Minibinder design against an SsgA family regulator

The target is an SsgA family sporulation/cell division regulator from Glycomycetaceae.

Target sequence: MSMARSATVDIGTTMRLVAPDFATVSVRASLRYDPEDPYAVCVMFHPDGTDSDQVAWSFSRELLAKGLEEPTGIGDVRVWPWTTPRGESVALALSSPDGNALFEINRGVVQRFLRRAYSLVPRGRESGHVDLDTALTKLLAGGV

Starting binder sequence: MSLEEYRKMTAEELIEEYRKQKKEFQKVLRRFIEDPDGDMDEIMEKHIELDEVMLEAYKALKRQ

Folding the sequences together gives this model.
Amino acid sequence: MSMARSATVDIGTTMRLVAPDFATVSVRASLRYDPEDPYAVCVMFHPDGTDSDQVAWSFSRELLAKGLEEPTGIGDVRVWPWTTPRGESVALALSSPDGNALFEINRGVVQRFLRRAYSLVPRGRESGHVDLDTALTKLLAGGV
Amino acid sequence: MSLEEYRKMTAEELIEEYRKQKKEFQKVLRRFIEDPDGDMDEIMEKHIELDEVMLEAYKALKRQ
């Protein structure tokens, strides 16, 4: 069977949930990129450690990339770099009606994820992976 | 407090400043988690500030 599907990136990682008492709370997560949604990245949380019943957050790939270098974000997502004596990390703050959280992720993991994502769809080449008829339909309809 | 001010402080002064900012960050973080309208810019700013003083304290201790 000839497979015409685009490759995806899926990297499992452990993130640290920052708690007020500074207790270490580990959360399993996946960083995912799909070229068919070329401007976005997805963080999938696995709160019970299984692949089922995942909690997903989608946000701008470029926001994540810029957040490795400087405080970045609007709305419900903030990303910023930070350095500890043990090494370099990336902070991720998420806000939703169901709750707010602050996570810390190893910088190297995020860098590897983004290298693979940009290898699939380089910056500036995202529009070649978008269904133009669908996008135009939404624009022409969205003014109501 | 500015980075310039931290660089003038002793290791002991930086550790005390770290303890003070850690307590403040814990209050800010608790409010952020508990309030559905939590302030995204505030938690980011306070986390960055705490990290900065922690690193300056670490550097001051390493020089001793």

Every structure and outcome here is a computed prediction, not a laboratory measurement.

1. The binder edits are F32→N and M40→T. F32 rests on target N100 and A101, with a backbone hydrogen bond to N100, while M40 covers target D76, V77, R78, A93, L94 and S95. Predicted affinity is severely compromised. The mutant has no reliable placement, plausibly because small polar side chains cannot replace the lost hydrophobic bulk. The starting design remains the parent, the design on which further edits are made.

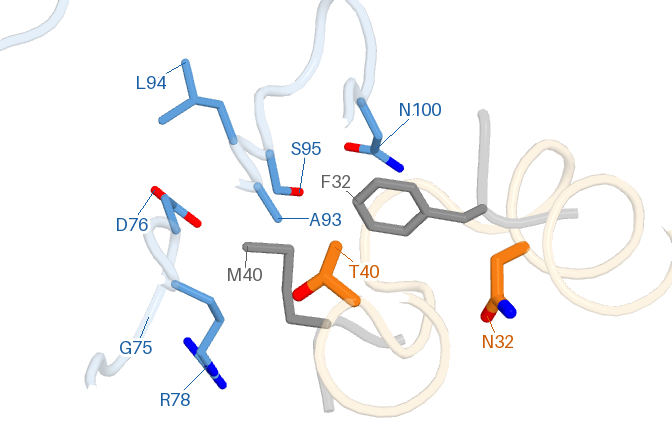
F32→N and M40→T are overlaid on the parent's pose near target R78, A93 and N100, with old side chains gray, new ones orange and target residues blue. Here and below, any dashes link polar atoms that lie close in one sampled model; a bond that most other predictions lack is treated as absent in the text.

2. M44→L changes a residue lying against target P71, R78 and W80, and M54→L changes one touching target T84. Benchmarked against the parent, the mutant ranks far lower for predicted binding. L44 keeps P71 and W80 but loses R78, and L54 makes no lasting contact. Branched leucine may lack methionine's reach, though either edit could be responsible.

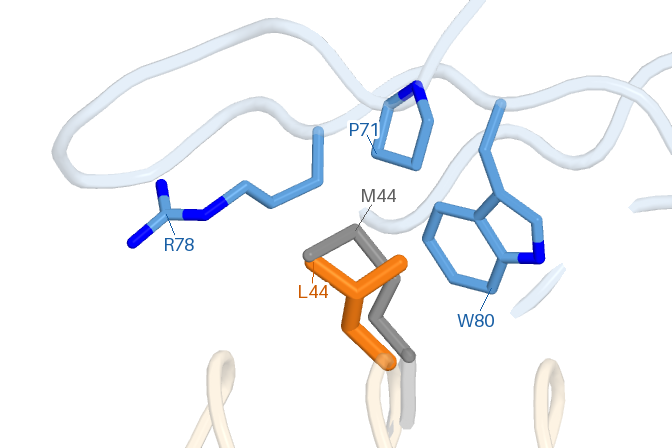
M44→L is shown with target P71, R78 and W80.

3. G38→A alters a loop residue that grazes target N100, and M40→I alters the side chain spanning target D76 to R78 and A93 to S95. Next to the parent, this mutant is predicted to bind better, and both edits carry forward. A38 still only grazes N100, I40 keeps the patch except S95, and binder M54 loses target T84. The contacts do not explain the gain, although both new residues are less flexible and might steady the binder.

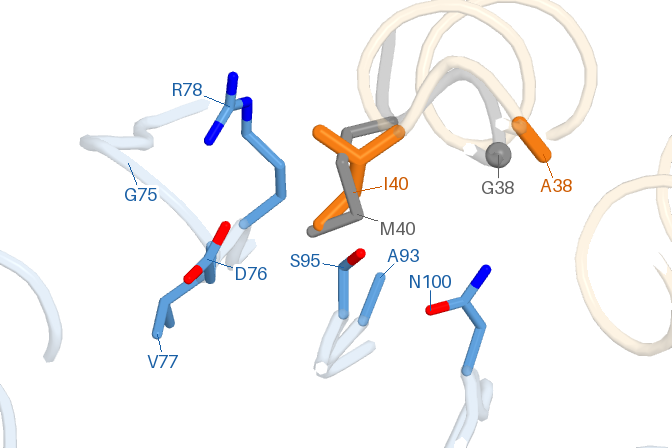
G38→A and M40→I appear beside target D76, R78, A93 and N100.

4. This mutant combines I43→F, M44→G and L50→I. I43 skims target W80, A93 and L102, M44 sits on target P71, R78 and W80, and L50 meets target F22. The edits are predicted to weaken binding greatly, and no credible complex emerges. Glycine removes a packing side chain and tends to destabilize helices, making it a suspect, but the larger F43 could also crowd the interface.

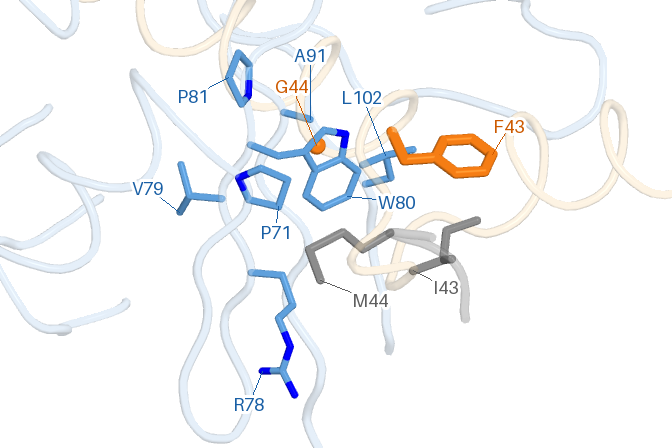
I43→F and M44→G are overlaid on the parent's pose near target P71, R78, W80 and L102.

5. The edits are R30→K, I43→L and D51→I. R30 touches target P20, I43 skims target W80, A93 and L102, and D51 brushes target W82 and T83. The combination helps modelled binding and becomes the parent. K30 keeps P20, L43 stays marginal, and I51 settles against W82. Binder M54 and L55 gain target T84 and P85 respectively, while I40 loses target D76, V77 and L94. A hydrocarbon probably suits the tryptophan ring better than a carboxylate does, though that edit is not isolated.

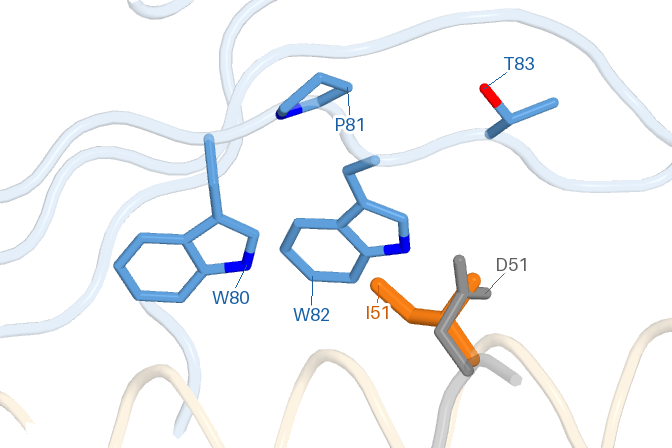
D51→I is shown with target W80, W82 and T83.

6. M44→R and I48→V change two residues that share target P71 and W80, with M44 also reaching target R78. Computed affinity falls steeply. The bound arrangement is uncertain, but arginine would bring a positive charge close to R78, and valine would offer less surface to the two rings.

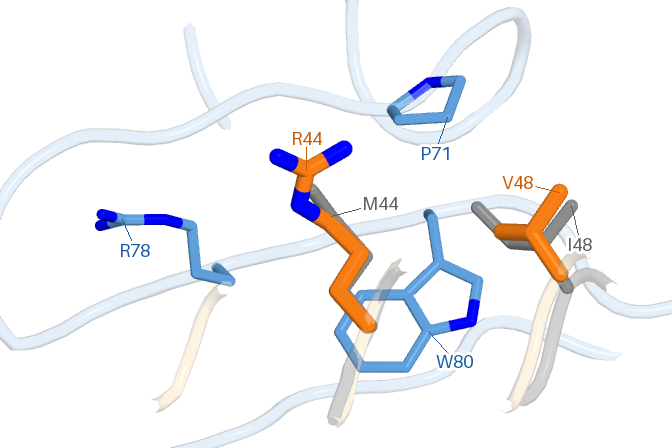
M44→R and I48→V appear with target P71, R78 and W80.

7. R19→E changes a residue with no persistent target contact, and I33→W changes one resting on target P20. Benchmarked against the parent, the mutant ranks higher for predicted binding, and both edits are kept. E19 stays out of contact, whereas W33 spreads over target L17, A19 and P20 and hydrogen bonds to the backbone of target V18. Tryptophan is the likelier contributor, since it offers this strand both a broad nonpolar face and a ring NH.

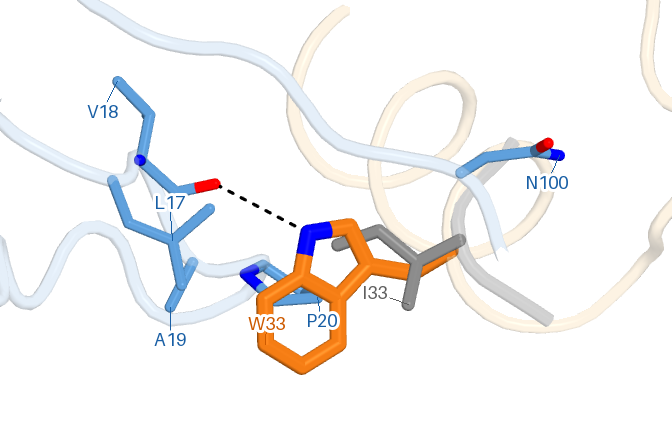
I33→W is shown beside target L17, V18, A19 and P20.

8. The edits are K22→W and P36→H. Binder K22 leans on target F22, and P36 lightly touches target S95, S96, P97 and N100. Next to the parent, the mutant is expected to bind worse. Both new residues keep the old partners, but binder F25 and Q26 lose target F22, and the Q26 hydrogen bond moves from the backbone of target P20 to that of D21. The bulky tryptophan may displace its neighbors.

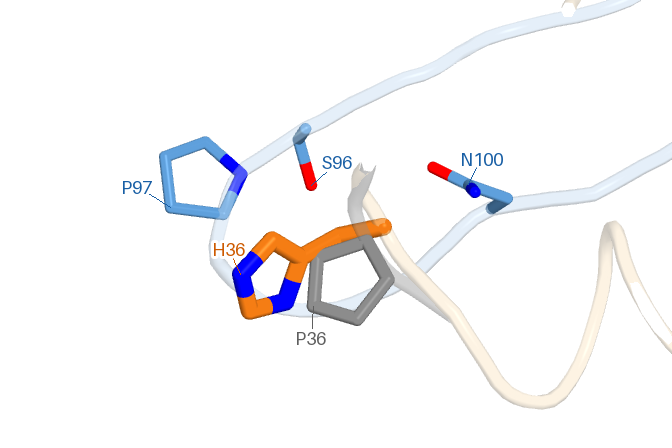
P36→H appears with target S96, P97 and N100.

9. D41→P replaces the salt-bridge partner of target R78, and M44→G replaces the side chain on target P71, R78 and W80. The pair is predicted to weaken binding sharply, leaving no dependable pose. Both residues are poor helix formers, so the binder's third helix may suffer along with its hold on R78.

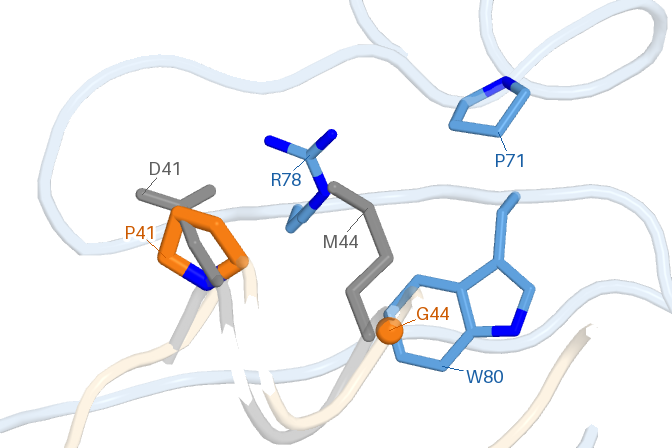
D41→P and M44→G are shown with target P71, R78 and W80.

10. This mutant carries F25→W, L29→I and D35→H. F25 touches target F22, L29 touches target V18, P20 and L102, and D35 hydrogen bonds through its backbone to target N100. The edits neither clearly help nor hurt modelled binding, so the parent stays. W25 and I29 both pack against L102 alone, and binder Q26 shifts its hydrogen bond to the backbone of target D21. H35 keeps the N100 bond, presumably because it needs no particular side chain.

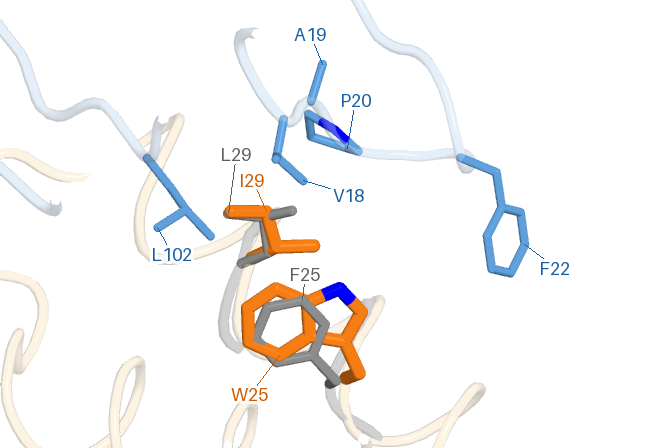
F25→W and L29→I appear near target V18, P20, F22 and L102.

11. I51→V changes the residue on target W82, and Y58→S changes one on target P85. Predicted affinity is compromised. V51 still meets W82, but S58 hardly reaches P85. Losing an aromatic ring against proline is a plausible cost, and the smaller valine may add to it.

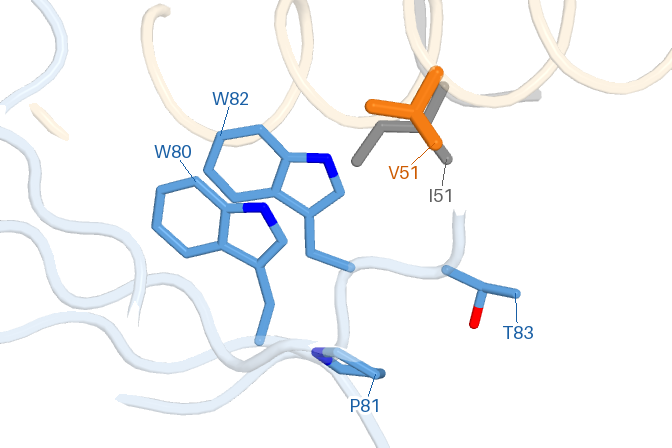
I51→V is shown with target W80, W82 and T83.

12. The edits are Q26→N and F32→R. Q26 hydrogen bonds to the backbone of target P20 and touches target F22, while F32 lies on target N100 and A101. Benchmarked against the parent, the mutant ranks lower for computed binding. N26 bonds instead to target D21, which also forms a salt bridge with binder K30. R32 keeps N100, loses A101, and hydrogen bonds to target S95 and the L94 backbone. Binder F25 moves from F22 to target L102, which binder L29 releases. The added polar bonds apparently fail to repay the disturbed packing and the cost of shedding water.

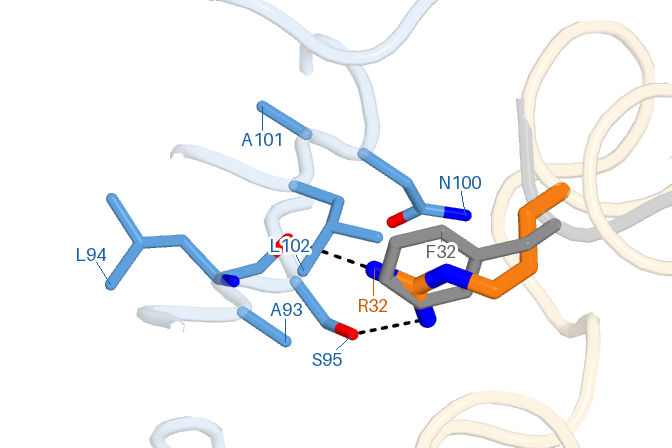
F32→R appears beside target L94, S95, N100 and A101.

13. D41→K reverses the charge paired with target R78, and M44→I changes the residue on target P71, R78 and W80. Next to the parent, the mutant is predicted to bind far worse. Its position on the target is unresolved, but lysine could repel R78, and isoleucine may be too short and rigid to stand in for methionine.

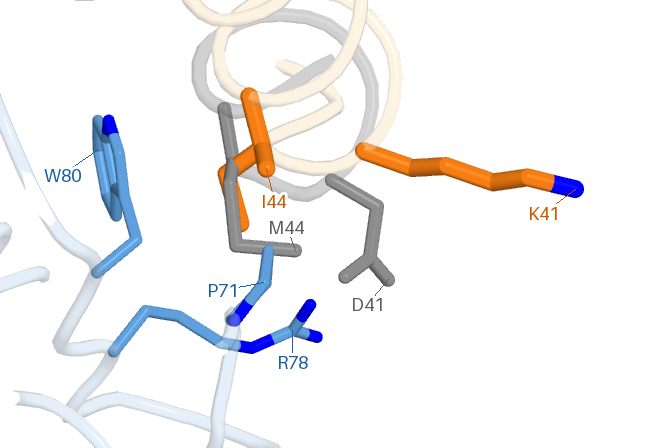
D41→K and M44→I are shown with target P71, R78 and W80.

14. M44→Y comes with H47→I. M44 contacts target P71, R78 and W80, while H47 hydrogen bonds to W80 and lies against both it and target W82. The edits are predicted to weaken binding drastically, with no trustworthy docking. Isoleucine's side chain cannot supply that hydrogen bond, and a stiff tyrosine ring may not fit where methionine does.

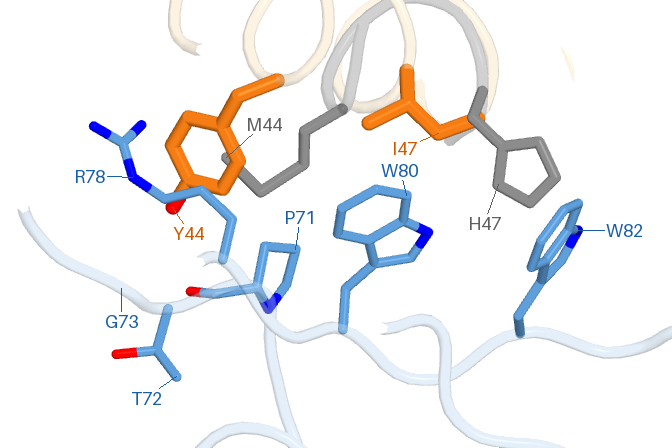
M44→Y and H47→I appear with target P71, R78, W80 and W82.

15. K30→R, I51→M and M54→F change residues touching target P20, W82 and T84 respectively. Together they hurt modelled binding. R30 and M51 keep their partners, F54 moves to target P85, and binder L55 loses target T83 and T84, although binder L50 gains target F22. The phenyl ring may nudge this end of the helix out of place.

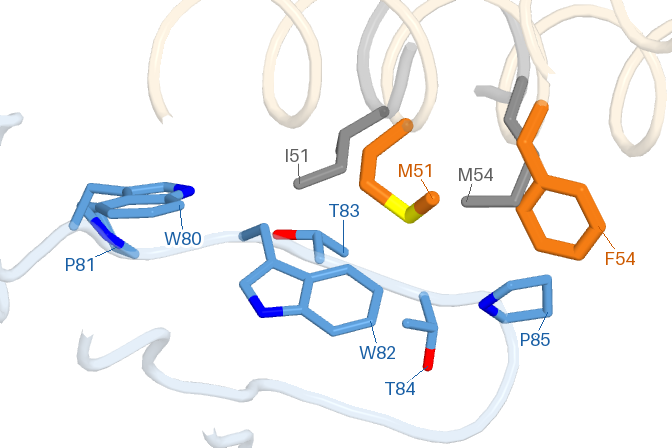
I51→M and M54→F are shown near target W82, T83, T84 and P85.

16. The edits are L29→Q, K30→N and F32→L. L29 covers target V18, P20 and L102, K30 also touches P20, and F32 meets target N100 and A101. Expected affinity is heavily compromised, and no binding mode can be assigned with confidence. A polar amide probably suits the nonpolar patch under L29 poorly, and losing the F32 ring may compound that.

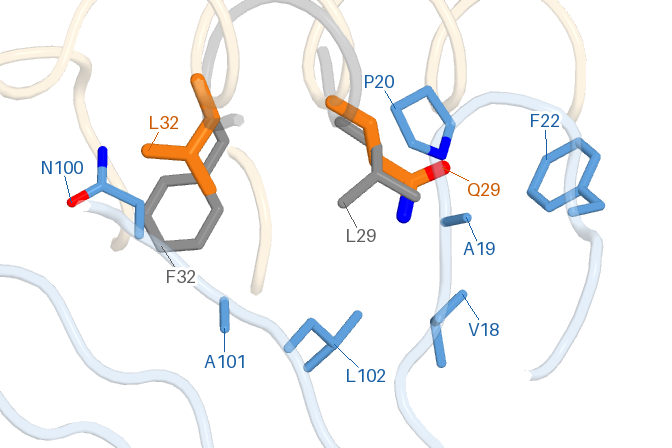
L29→Q and F32→L are overlaid on the parent's pose near target V18, P20, N100 and L102.

17. P36→Q changes a loop residue brushing target S95 to P97 and N100, and D41→Y changes the acid paired with target R78. Benchmarked against the parent, the mutant ranks far lower for predicted binding. No firm placement results. Tyrosine cannot form the salt bridge, and removing proline may loosen the loop.

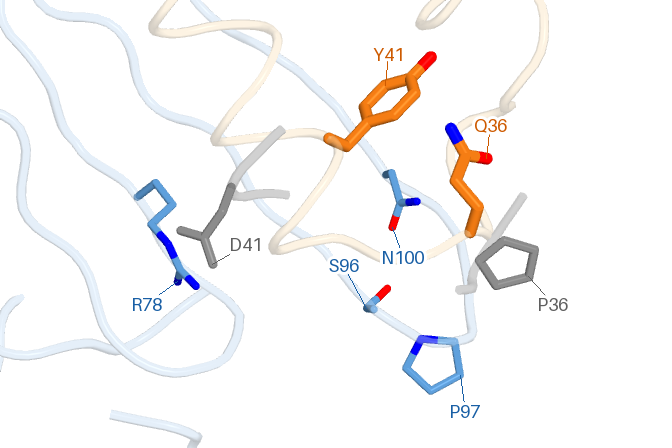
P36→Q and D41→Y are overlaid on the parent's pose near target R78, P97 and N100.

18. A38→H alters a residue grazing target N100, and M44→W alters the one on target P71, R78 and W80. Next to the parent, the mutant is expected to bind much worse. The complex is too uncertain for contacts to be read, but tryptophan may simply be too large for methionine's site.

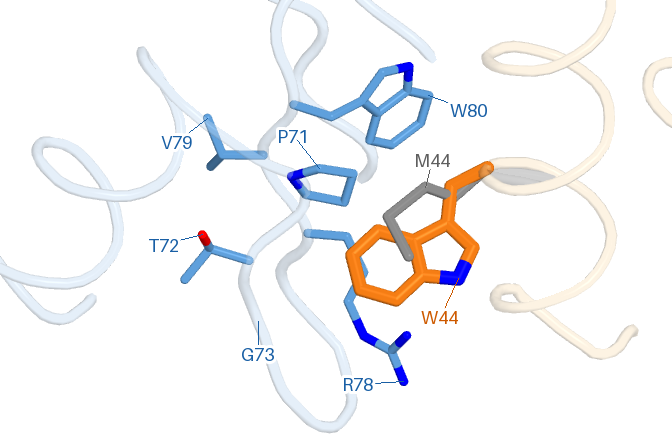
M44→W appears with target P71, R78 and W80.

19. This mutant combines K22→T, A38→G and L55→Q. Binder K22 touches target F22, A38 grazes target N100, and L55 lies along target T83, T84 and P85. The edits are predicted to leave binding about unchanged and are not kept. T22 and G38 retain the old contacts, Q55 trades packing for a hydrogen bond to the T83 backbone, and binder I40 regains target V77 and L94. These positions may be tolerant, or gains and losses may cancel.

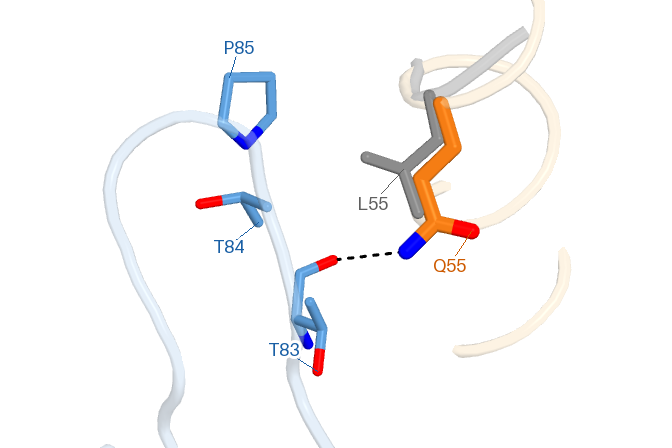
L55→Q is shown with target T83, T84 and P85.

The best design is mutant 7, which is predicted to bind far better than the start. It carries R19→E, R30→K, I33→W, G38→A, M40→I, I43→L and D51→I.

Final binder sequence: MSLEEYRKMTAEELIEEYEKQKKEFQKVLKRFWEDPDADIDELMEKHIELIEVMLEAYKALKRQ

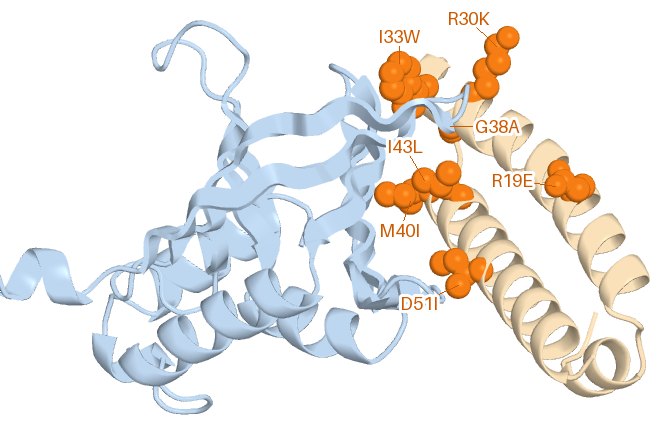
The whole final complex shows the target in pale blue and the binder in pale orange, with side chains that differ from the start as orange spheres.

The predictions favor a largely hydrophobic face on two binder helices, with a few well-placed polar groups. Because edits always come in combination, each single-position preference is an inference. On the second helix, the favored residues are tryptophan at 33 along target L17 to P20, an aliphatic residue at 29 against target L102, and phenylalanine at 32 over target N100 and A101.

On the third helix, the predictions favor isoleucine at 40, an acid at 41 for target R78, and methionine at 44 across target P71, R78 and W80. Binder H47 and I48 complete the packing around W80, isoleucine at 51 suits target W82, and an aromatic residue at 58 covers target P85. Binder positions 35, 38 and 55 appear more forgiving.

The clearest changes to avoid are replacements of binder M44 or D41, since every mutant containing one is predicted to bind far worse. The predictions also argue against glycine or proline within the third helix, and against trading nonpolar packing at binder positions 29, 32 or 40 for polar side chains, even when new hydrogen bonds appear.